# Reshaping a nanobody against the IS66 accessory protein TnpB

The starting design is a nanobody that sits on its target, the IS66 family insertion sequence element accessory protein TnpB, mainly through its CDR3 loop. Every structure and binding outcome here is computed, and none comes from an experiment.

Target sequence: MIGSSHKVRVMVATRPIDFRTGHNSLAAMVQNELRKDPFTGTIFVFRARKADRMKLLYWDGTGLVMVYKRLEAHNFIWPAVKDGLMTMNAAQFDALFAGLDWRRLRPLQVAAPQGAE

Starting nanobody: QVQLVESGGGSVQAGGSLRLSCAASGQTSSIKSMGWFRQAPGKEREGVAALSTDGSKAYYADSVKGRFTVSLDNAKNTVYLQMNSLKPEDTALYYCAASKYPVIFIGIRSFYDYWGQGTQVTVSA

In silico complex, binder last:
């Protein structure tokens, strides 16, 4: 069941960053470079140049949380490198975080009516 | 390195209650969250409830909010799911799961490193 958590916002920063960056520096990057508020509960996702590494940054209501994950055997499938952020729904993020191909998870949207093309 | 054992499943009539338990053993000090998922026949596994191991945050799927309560007994490393006002739609195999990651929101299956074998809940009309 995809979409029971449509209120969750996940934003993937599409350009690699230096993973030596700590909590406060990542929050400053979100504010200053991405022009977003890091304290709203939105989950910000970052990649390193090496595609096997991920950091998450989010505000949980009481603190700024950073999660680091490295895959042992393969790379995450990252969105194409573009300036800015890409929004993902929960199912796409679940797949990304697992190191799976989130691009095959098309939303189960109402299909266009017959002949709408 | 962590084992999860669910119990408390069974059959009940609609409107009834059940309490599921999930005991964690092994290297439990690394666990930062625990939760419950369920899988009905022919459907995908979905998140039901989750909480942080310090008990400060609990999250519920909209379909169970107000009817189900998740709780934790740190002394026994056991999480509970109290299920009240059960409906036939709640019939599913219920899984306990545990994670080294803090709870962010309900339903992100890839956050959970450890899974139990599941316990069946059947709610008859």
């Amino acid at each position: 069941m995809i979409g029971s958590s449509h209120k969750v916002r996940v934003m993937v920063a599409t350009r690699p960053i230096d993973f030596r960056t700590g909590h406060n520096s990542l929050a400053a990057m979100v504010q200053n470079e991405l022009r977003k508020d890091p304290f709203t509960g939105t989950i910000f996702v970052f990649r390193a140049r090496k595609a096997d590494r991920m950091k998450l940054l989010y505000w949980d209501g009481t603190g700024l949380v950073m999660v680091y994950k490295r895959l042992e055997a393969h790379n995450f499938i990252w969105p194409a490198v573009k300036d800015g952020l890409m929004t993902m729904n929960a199912a796409q993020f679940d797949a990304l975080f697992a190191g799976l191909d989130w691009r095959r998870l098309r939303p189960l949207q109402v299909a266009a009516p017959q002949g709408a093309e | 390195q962590v084992q999860l054992v669910e119990s408390g499943g069974g059959s009940v009539q609609a409107g009834g209650s059940l309490r599921l338990s999930c005991a964690a053993s092994g290297q439990t000090s690394s666990i930062k969250s625990m939760g419950w998922f369920r899988q009905a026949p022919g459907k995908e596994r979905e998140g039901v409830a989750a909480l942080s191991t310090d008990g400060s945050k609990a999250y519920y799927a909209d379909s169970v909010k107000g009817r189900f309560t998740v709780s934790l007994d740190n002394a026994k490393n056991t999480v509970y799911l109290q299920m009240n006002s059960l409906k036939p739609e709640d019939t599913a195999l219920y899984y306990c799961a545990a994670s080294k990651y803090p709870v962010i929101f309900i339903g992100i299956r890839s956050f959970y490193d450890y899974w139990g074998q599941g316990t069946q809940v059947t709610v008859s009309a």

Numbering runs sequentially along each chain, following no antibody scheme. In the binder's CDR3, Tyr101, Ile104, Phe105, Ile108 and Phe111 cover a largely hydrophobic target surface that includes Val8, Ile43, Tyr58, Val67, Ala90, Phe93 and Phe97. Binder Arg109 and Ser110 hydrogen-bond to Asp94 on a target helix, while Lys57 in CDR2 bonds to the backbone of target Asp60.

Each round makes replacements in the best design so far, called the reference, and is compared with it.

## Round 1

What follows from changing binder arginine 109 to lysine and serine 110 to isoleucine? The pair is predicted to weaken binding and is dropped. In the reference, Arg109 forms a salt bridge with target Asp94, and Ser110 hydrogen-bonds to the same residue. The variant cannot be placed reliably, but isoleucine has no hydroxyl to offer that carboxylate, a plausible cost.

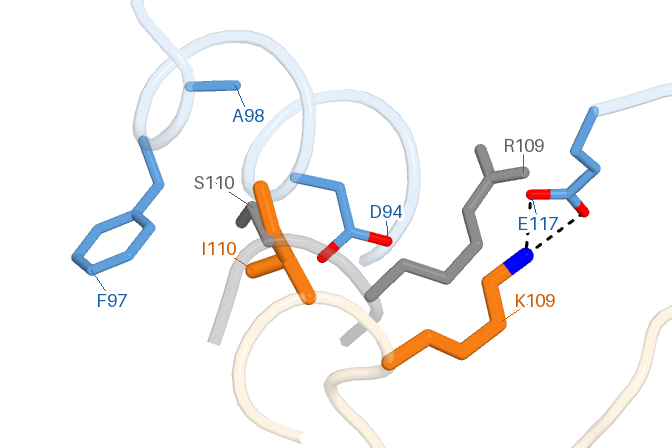
Serine 110 to isoleucine and arginine 109 to lysine near target Asp94 and Ala98, with old side chains gray, new ones orange and target residues blue. These views use one predicted model apiece and draw its polar contacts as dashes; the description keeps to bonds found in a majority of the models.

## Round 2

How does the binder fare with alanine 58 to serine and isoleucine 104 to asparagine? It is predicted to bind far better and becomes the reference. Ile104 lay against target Ile43 and Tyr58, whereas Asn104 hydrogen-bonds to the backbone of target Gly41 and Trp59. The pose shifts, parting binder Tyr101 from target Phe97 and binder Phe111 from target Phe93, and bringing binder Asp54 near the like-charged target Asp60.

Binder position 58 has no lasting contact before or after. An amide that satisfies backbone polar groups is therefore the likelier source of the gain, though neither replacement is tested alone.

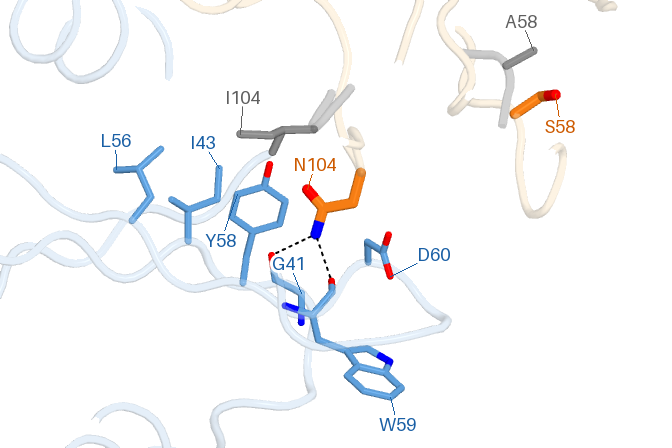
Isoleucine 104 to asparagine and alanine 58 to serine, with target Gly41, Ile43, Tyr58 and Trp59.

## Round 3

What if binder tyrosine 59 goes to arginine, arginine 109 to isoleucine and serine 110 to glutamate? Predicted binding is greatly reduced, and the reference stands. Tyr59 rested against target His6, and the other two held target Asp94. No dependable pose emerges, but removing a positive charge and adding a negative one beside that aspartate may cause repulsion.

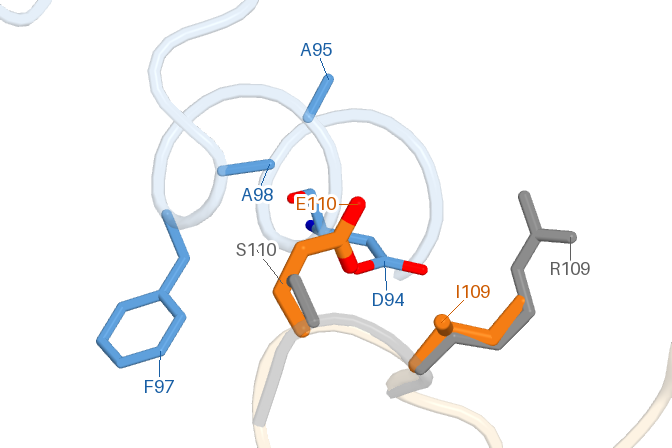
Serine 110 to glutamate and arginine 109 to isoleucine, overlaid on the earlier pose near target Asp94 and Ala98.

## Round 4

What comes of binder tyrosine 101 to isoleucine with glycine 107 to glutamate? This variant is predicted to bind much worse and is set aside. Ile101 keeps the contact with target Val67. Gly107 only grazed target Asp94, while Glu107 reaches target Ser5, His6, Val8 and Ala90. The binder shifts, however, and its Asn104 loses the bonds to the target backbone, which may outweigh the added contact.

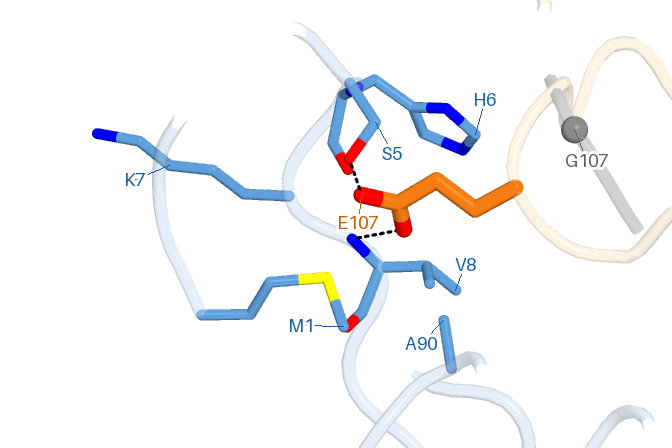
Glycine 107 to glutamate, with target Ser5, His6, Val8 and Ala90.

## Round 5

How does binder tyrosine 101 to isoleucine do alongside phenylalanine 105 to threonine? Together they are predicted to diminish binding, so the reference stays. Ile101 still meets target Val67. Phe105 spanned target Val8 and Ile43; the smaller Thr105 keeps Val8 and bonds to the backbone of target His6. Binder Lys57 gains a salt bridge to target Asp60, but binder Ser110 leaves target Ala98. The new polar contacts may not repay the lost nonpolar ones.

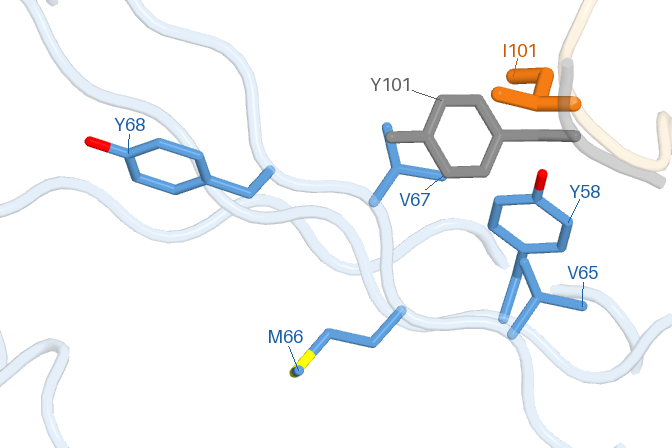
Tyrosine 101 to isoleucine, with target Tyr58, Val65 and Val67.

## Round 6

What is the effect of binder lysine 57 to arginine and glycine 107 to glutamate? Predicted binding is reduced, and the variant is discarded. Arg57 leans on target Asp60, where the reference's lysine has no stable contact, and Glu107 lies against target Val8 and Ala90. As in round 4, binder Asn104 loses its bonds to target Gly41 and Trp59, a possible shared cause.

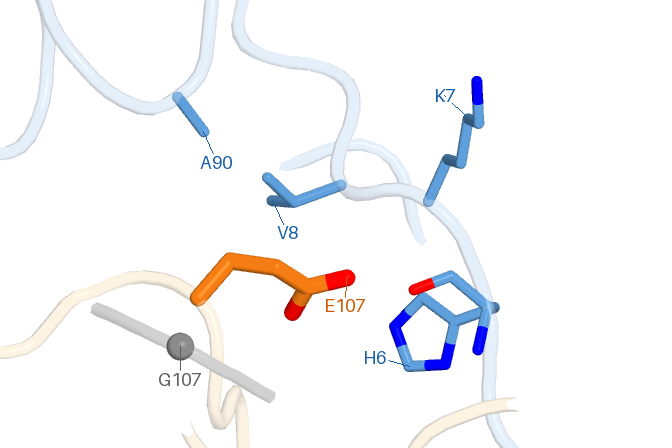
Glycine 107 to glutamate beside target His6, Lys7, Val8 and Ala90.

## Round 7

And binder lysine 57 to arginine combined with tyrosine 101 to isoleucine? The combination is predicted to weaken binding sharply and is not kept. Arg57 adds a hydrogen bond to the backbone of target Asp60, and Ile101 retains target Val67. Binder Phe111 gains target Leu56 and Phe93, while binder Ser110 loses target Ala98. These contacts do not explain so large a decline.

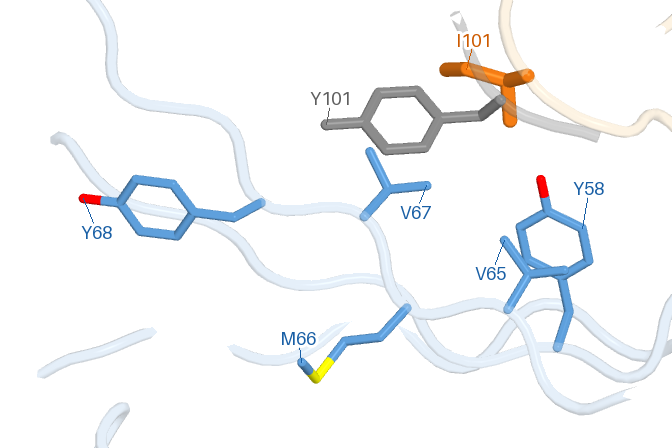
Tyrosine 101 to isoleucine near target Val65, Met66 and Val67.

## Round 8

What happens with binder serine 56 to asparagine and phenylalanine 105 to tyrosine? The design is predicted to bind far worse, leaving the reference in place. Ser56 only brushed target Thr62, while Phe105 sat against target Val8 and Ile43. A hydroxyl may be unwelcome among those nonpolar side chains, though the variant's pose is too uncertain to show it.

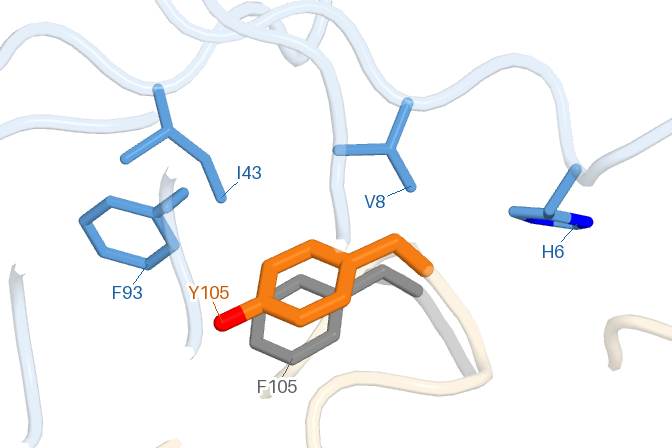
Phenylalanine 105 to tyrosine, with target Val8, Ile43 and Phe93.

## Round 9

How does the binder respond to tyrosine 101 to glutamine, proline 102 to tyrosine and phenylalanine 111 to tyrosine? Predicted binding is much reduced, and all three are dropped. Tyr101 touched target Val67, and Phe111 skimmed target Tyr58 and Phe97. Pro102 lay against target Asp60 and Val65, its backbone bonded to target Tyr58. The new contacts are unresolved, but losing proline's rigidity could disturb the loop.

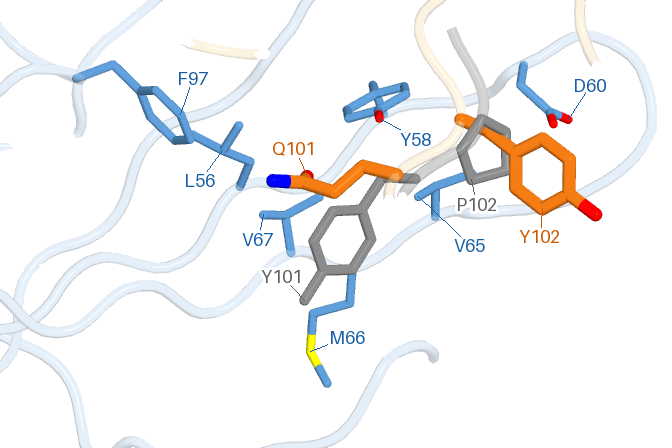
Tyrosine 101 to glutamine and proline 102 to tyrosine, overlaid on the earlier pose by target Tyr58, Val65 and Val67.

## Round 10

What do binder tyrosine 59 to arginine, phenylalanine 105 to tyrosine and arginine 109 to tryptophan bring? They are predicted to diminish binding greatly, so the reference holds. In a shifted pose, Arg59 gives up target His6, while Tyr105 keeps target Val8 and Ile43 and adds Tyr58. Trp109 loses the salt bridge and backbone bond to target Asp94, and binder Pro102 loses its bond to target Tyr58. Extra aromatic bulk seems a poor exchange for these polar links.

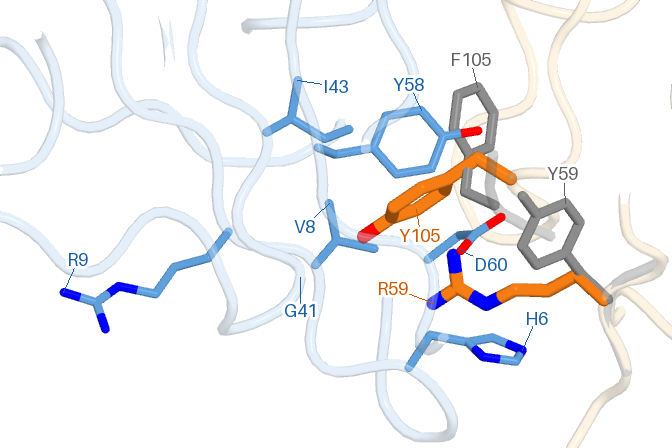
Phenylalanine 105 to tyrosine and tyrosine 59 to arginine near target His6, Val8, Ile43 and Tyr58, with the old binder overlaid on the new pose.

## Round 11

What about binder isoleucine 108 to leucine, serine 110 to glycine and phenylalanine 111 to tyrosine? This set is predicted to bind much worse and is left behind. Ile108 fitted against Ala90, Phe93 and Asp94 on the target helix, with Phe111 lightly touching target Phe97. No trustworthy pose is available, but glycine removes the serine hydroxyl beside target Asp94 and may loosen the loop.

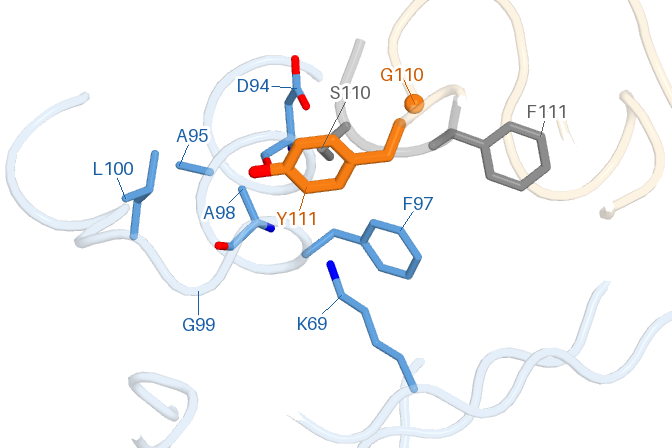
Phenylalanine 111 to tyrosine and serine 110 to glycine, superposed on the earlier pose near target Asp94, Phe97 and Ala98.

## Round 12

Where do binder tyrosine 59 to phenylalanine and glycine 107 to valine lead? They are predicted to weaken binding substantially, and neither is retained. Tyr59 contacted target His6, and Gly107 lay at the edge of target Asp94. With the variant's placement uncertain, these modest contacts leave the size of the loss unexplained.

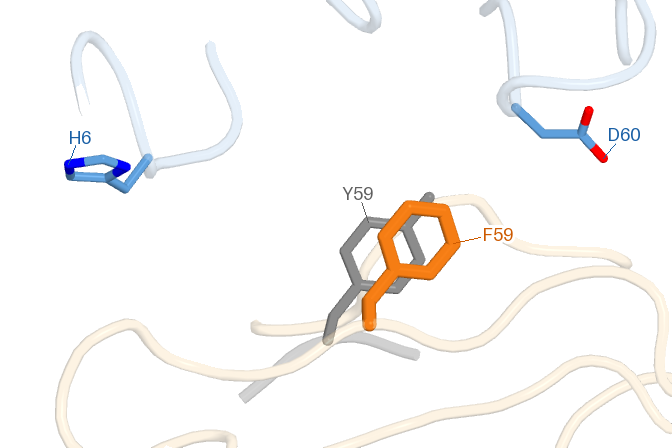
Tyrosine 59 to phenylalanine, with target His6 and Asp60.

## Round 13

How do binder tyrosine 101 to leucine and phenylalanine 105 to serine perform? Predicted binding is sharply reduced, and the reference is unchanged. Leu101 maintains the contact with target Val67, and Ser105 keeps target Val8 but not Ile43. Binder Ile108 and Ser110 also lose their close fit against target Asp94 and Ala98 respectively, suggesting a looser hold on the helix.

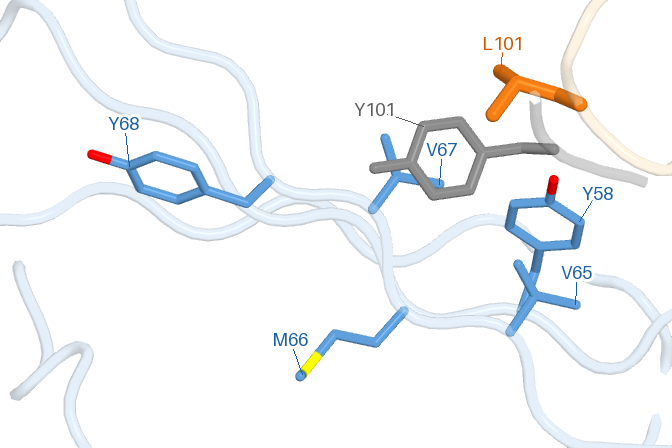
Tyrosine 101 to leucine, with target Tyr58, Val65 and Val67.

## Round 14

What results from binder serine 52 to asparagine and glycine 107 to glutamate? The pair is predicted to boost binding, and this design becomes the reference. Asn52 just reaches target Asp60, where serine had no regular contact. Glu107 again meets target Val8 and Ala90, and binder Phe111 gains target Val67.

Unlike in rounds 4 and 6, binder Asn104 keeps its bonds to the target backbone. Glutamate's longer reach may pay only when those survive, although its contribution cannot be separated from that of Asn52.

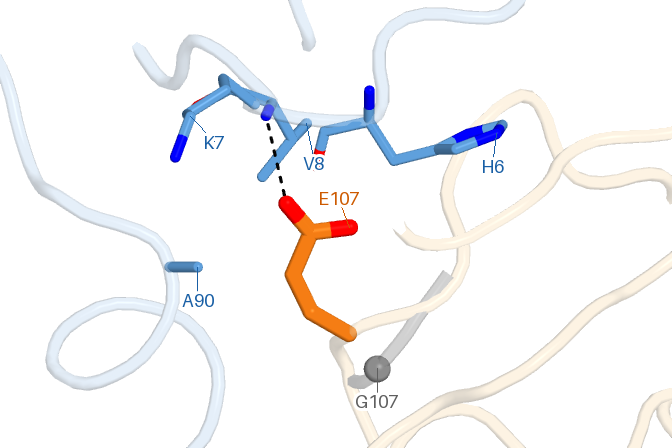
Glycine 107 to glutamate near target Lys7, Val8 and Ala90.

## Round 15

What if binder serine 56 goes to glycine, tyrosine 101 to isoleucine and phenylalanine 105 to threonine? Predicted binding is improved, and all three enter the reference. Gly56, like serine, only grazes target Thr62. Ile101 holds target Val67, and Thr105 keeps target Val8 while releasing Ile43. Binder Phe111 moves from target Val67 to Ile43, and binder Asn104 settles against target Tyr58 and Asp60 as binder Pro102 leaves the latter.

The smaller side chains may let their neighbours fit closer. Yet the same replacements at 101 and 105 lose in round 5, so any benefit appears to depend on binder Gly56, Asn52 or Glu107.

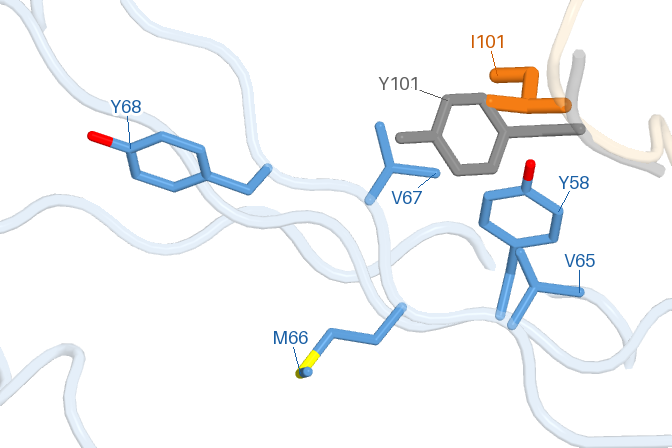
Tyrosine 101 to isoleucine beside target Tyr58, Val67 and Tyr68.

## Round 16

How does the binder take glycine 56 to alanine, arginine 109 to asparagine and phenylalanine 111 to tyrosine? It is predicted to bind far worse, so the reference remains. Gly56 hardly met target Thr62, Arg109 bonded through its backbone to target Asp94, and Phe111 nestled among target Ile43, Leu56, Phe93 and Phe97. Burying a hydroxyl in that pocket could be costly, but there is no reliable pose to check.

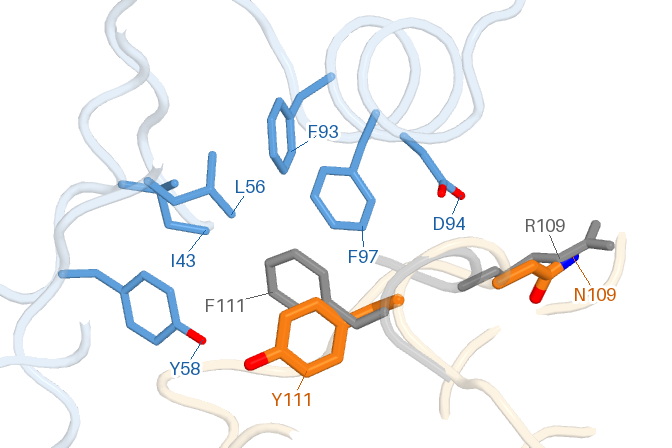
Phenylalanine 111 to tyrosine and arginine 109 to asparagine, overlaid on the earlier pose with target Ile43, Leu56, Phe93, Asp94 and Phe97.

## Round 17

What follows from binder tyrosine 59 to leucine, threonine 105 to lysine and serine 110 to aspartate? These are predicted to diminish binding severely and are not adopted. In the reference, Tyr59 bonds to the backbone of target Asp60, Thr105 touches target Val8 and Ser110 bonds to target Asp94. The new arrangement is unclear, but a charge beside valine and an acid facing another acid are both plausible penalties.

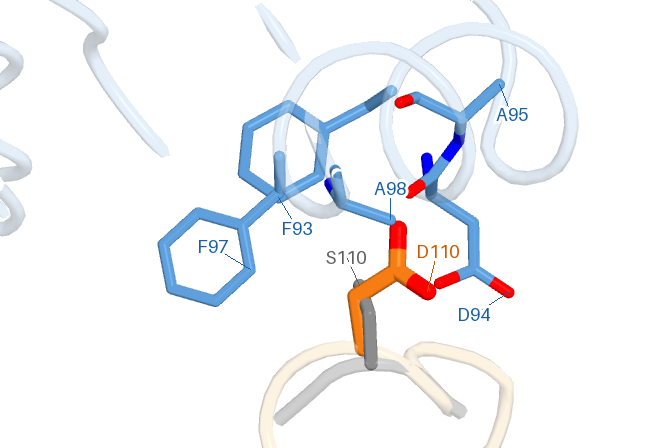
Serine 110 to aspartate, superposed on the earlier pose by target Asp94, Phe97 and Ala98.

## What the target wants

The best design overall comes from round 15 and is predicted to bind far better than the start, with a confidently modelled interface. It carries Asn52, Gly56, Ser58, Ile101, Asn104, Thr105 and Glu107.

Final nanobody: QVQLVESGGGSVQAGGSLRLSCAASGQTSSIKSMGWFRQAPGKEREGVAALNTDGGKSYYADSVKGRFTVSLDNAKNTVYLQMNSLKPEDTALYYCAASKIPVNTIEIRSFYDYWGQGTQVTVSA

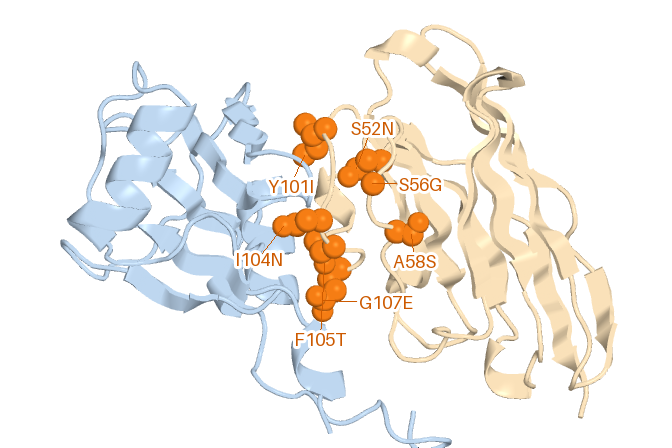
The whole final complex, with the target pale blue, the binder pale orange and side chains that differ from the start as orange spheres.

The predictions favor a CDR3 that combines polar anchors with a hydrophobic core. The anchors are an amide at binder position 104, for the backbone of target Gly41 and Trp59, and a small hydroxyl at 110, which joins the backbone of binder Arg109 in holding target Asp94. The core needs nonpolar side chains: binder Ile101 and Pro102 on target Val67 and Val65, binder Ile108 on the helix, and binder Phe111 in the pocket beside target Phe93. Binder Thr105 and Glu107 cover target Val8, but like Ile101 they are favored only in certain combinations.

The predictions disfavor designs that break the bonds of binder Asn104, replace its Tyr59, Arg109 or Ser110, or put arginine at 57 or tyrosine at 105 or 111. Each of those changes comes with others, so these cautions apply most firmly to the combinations tried.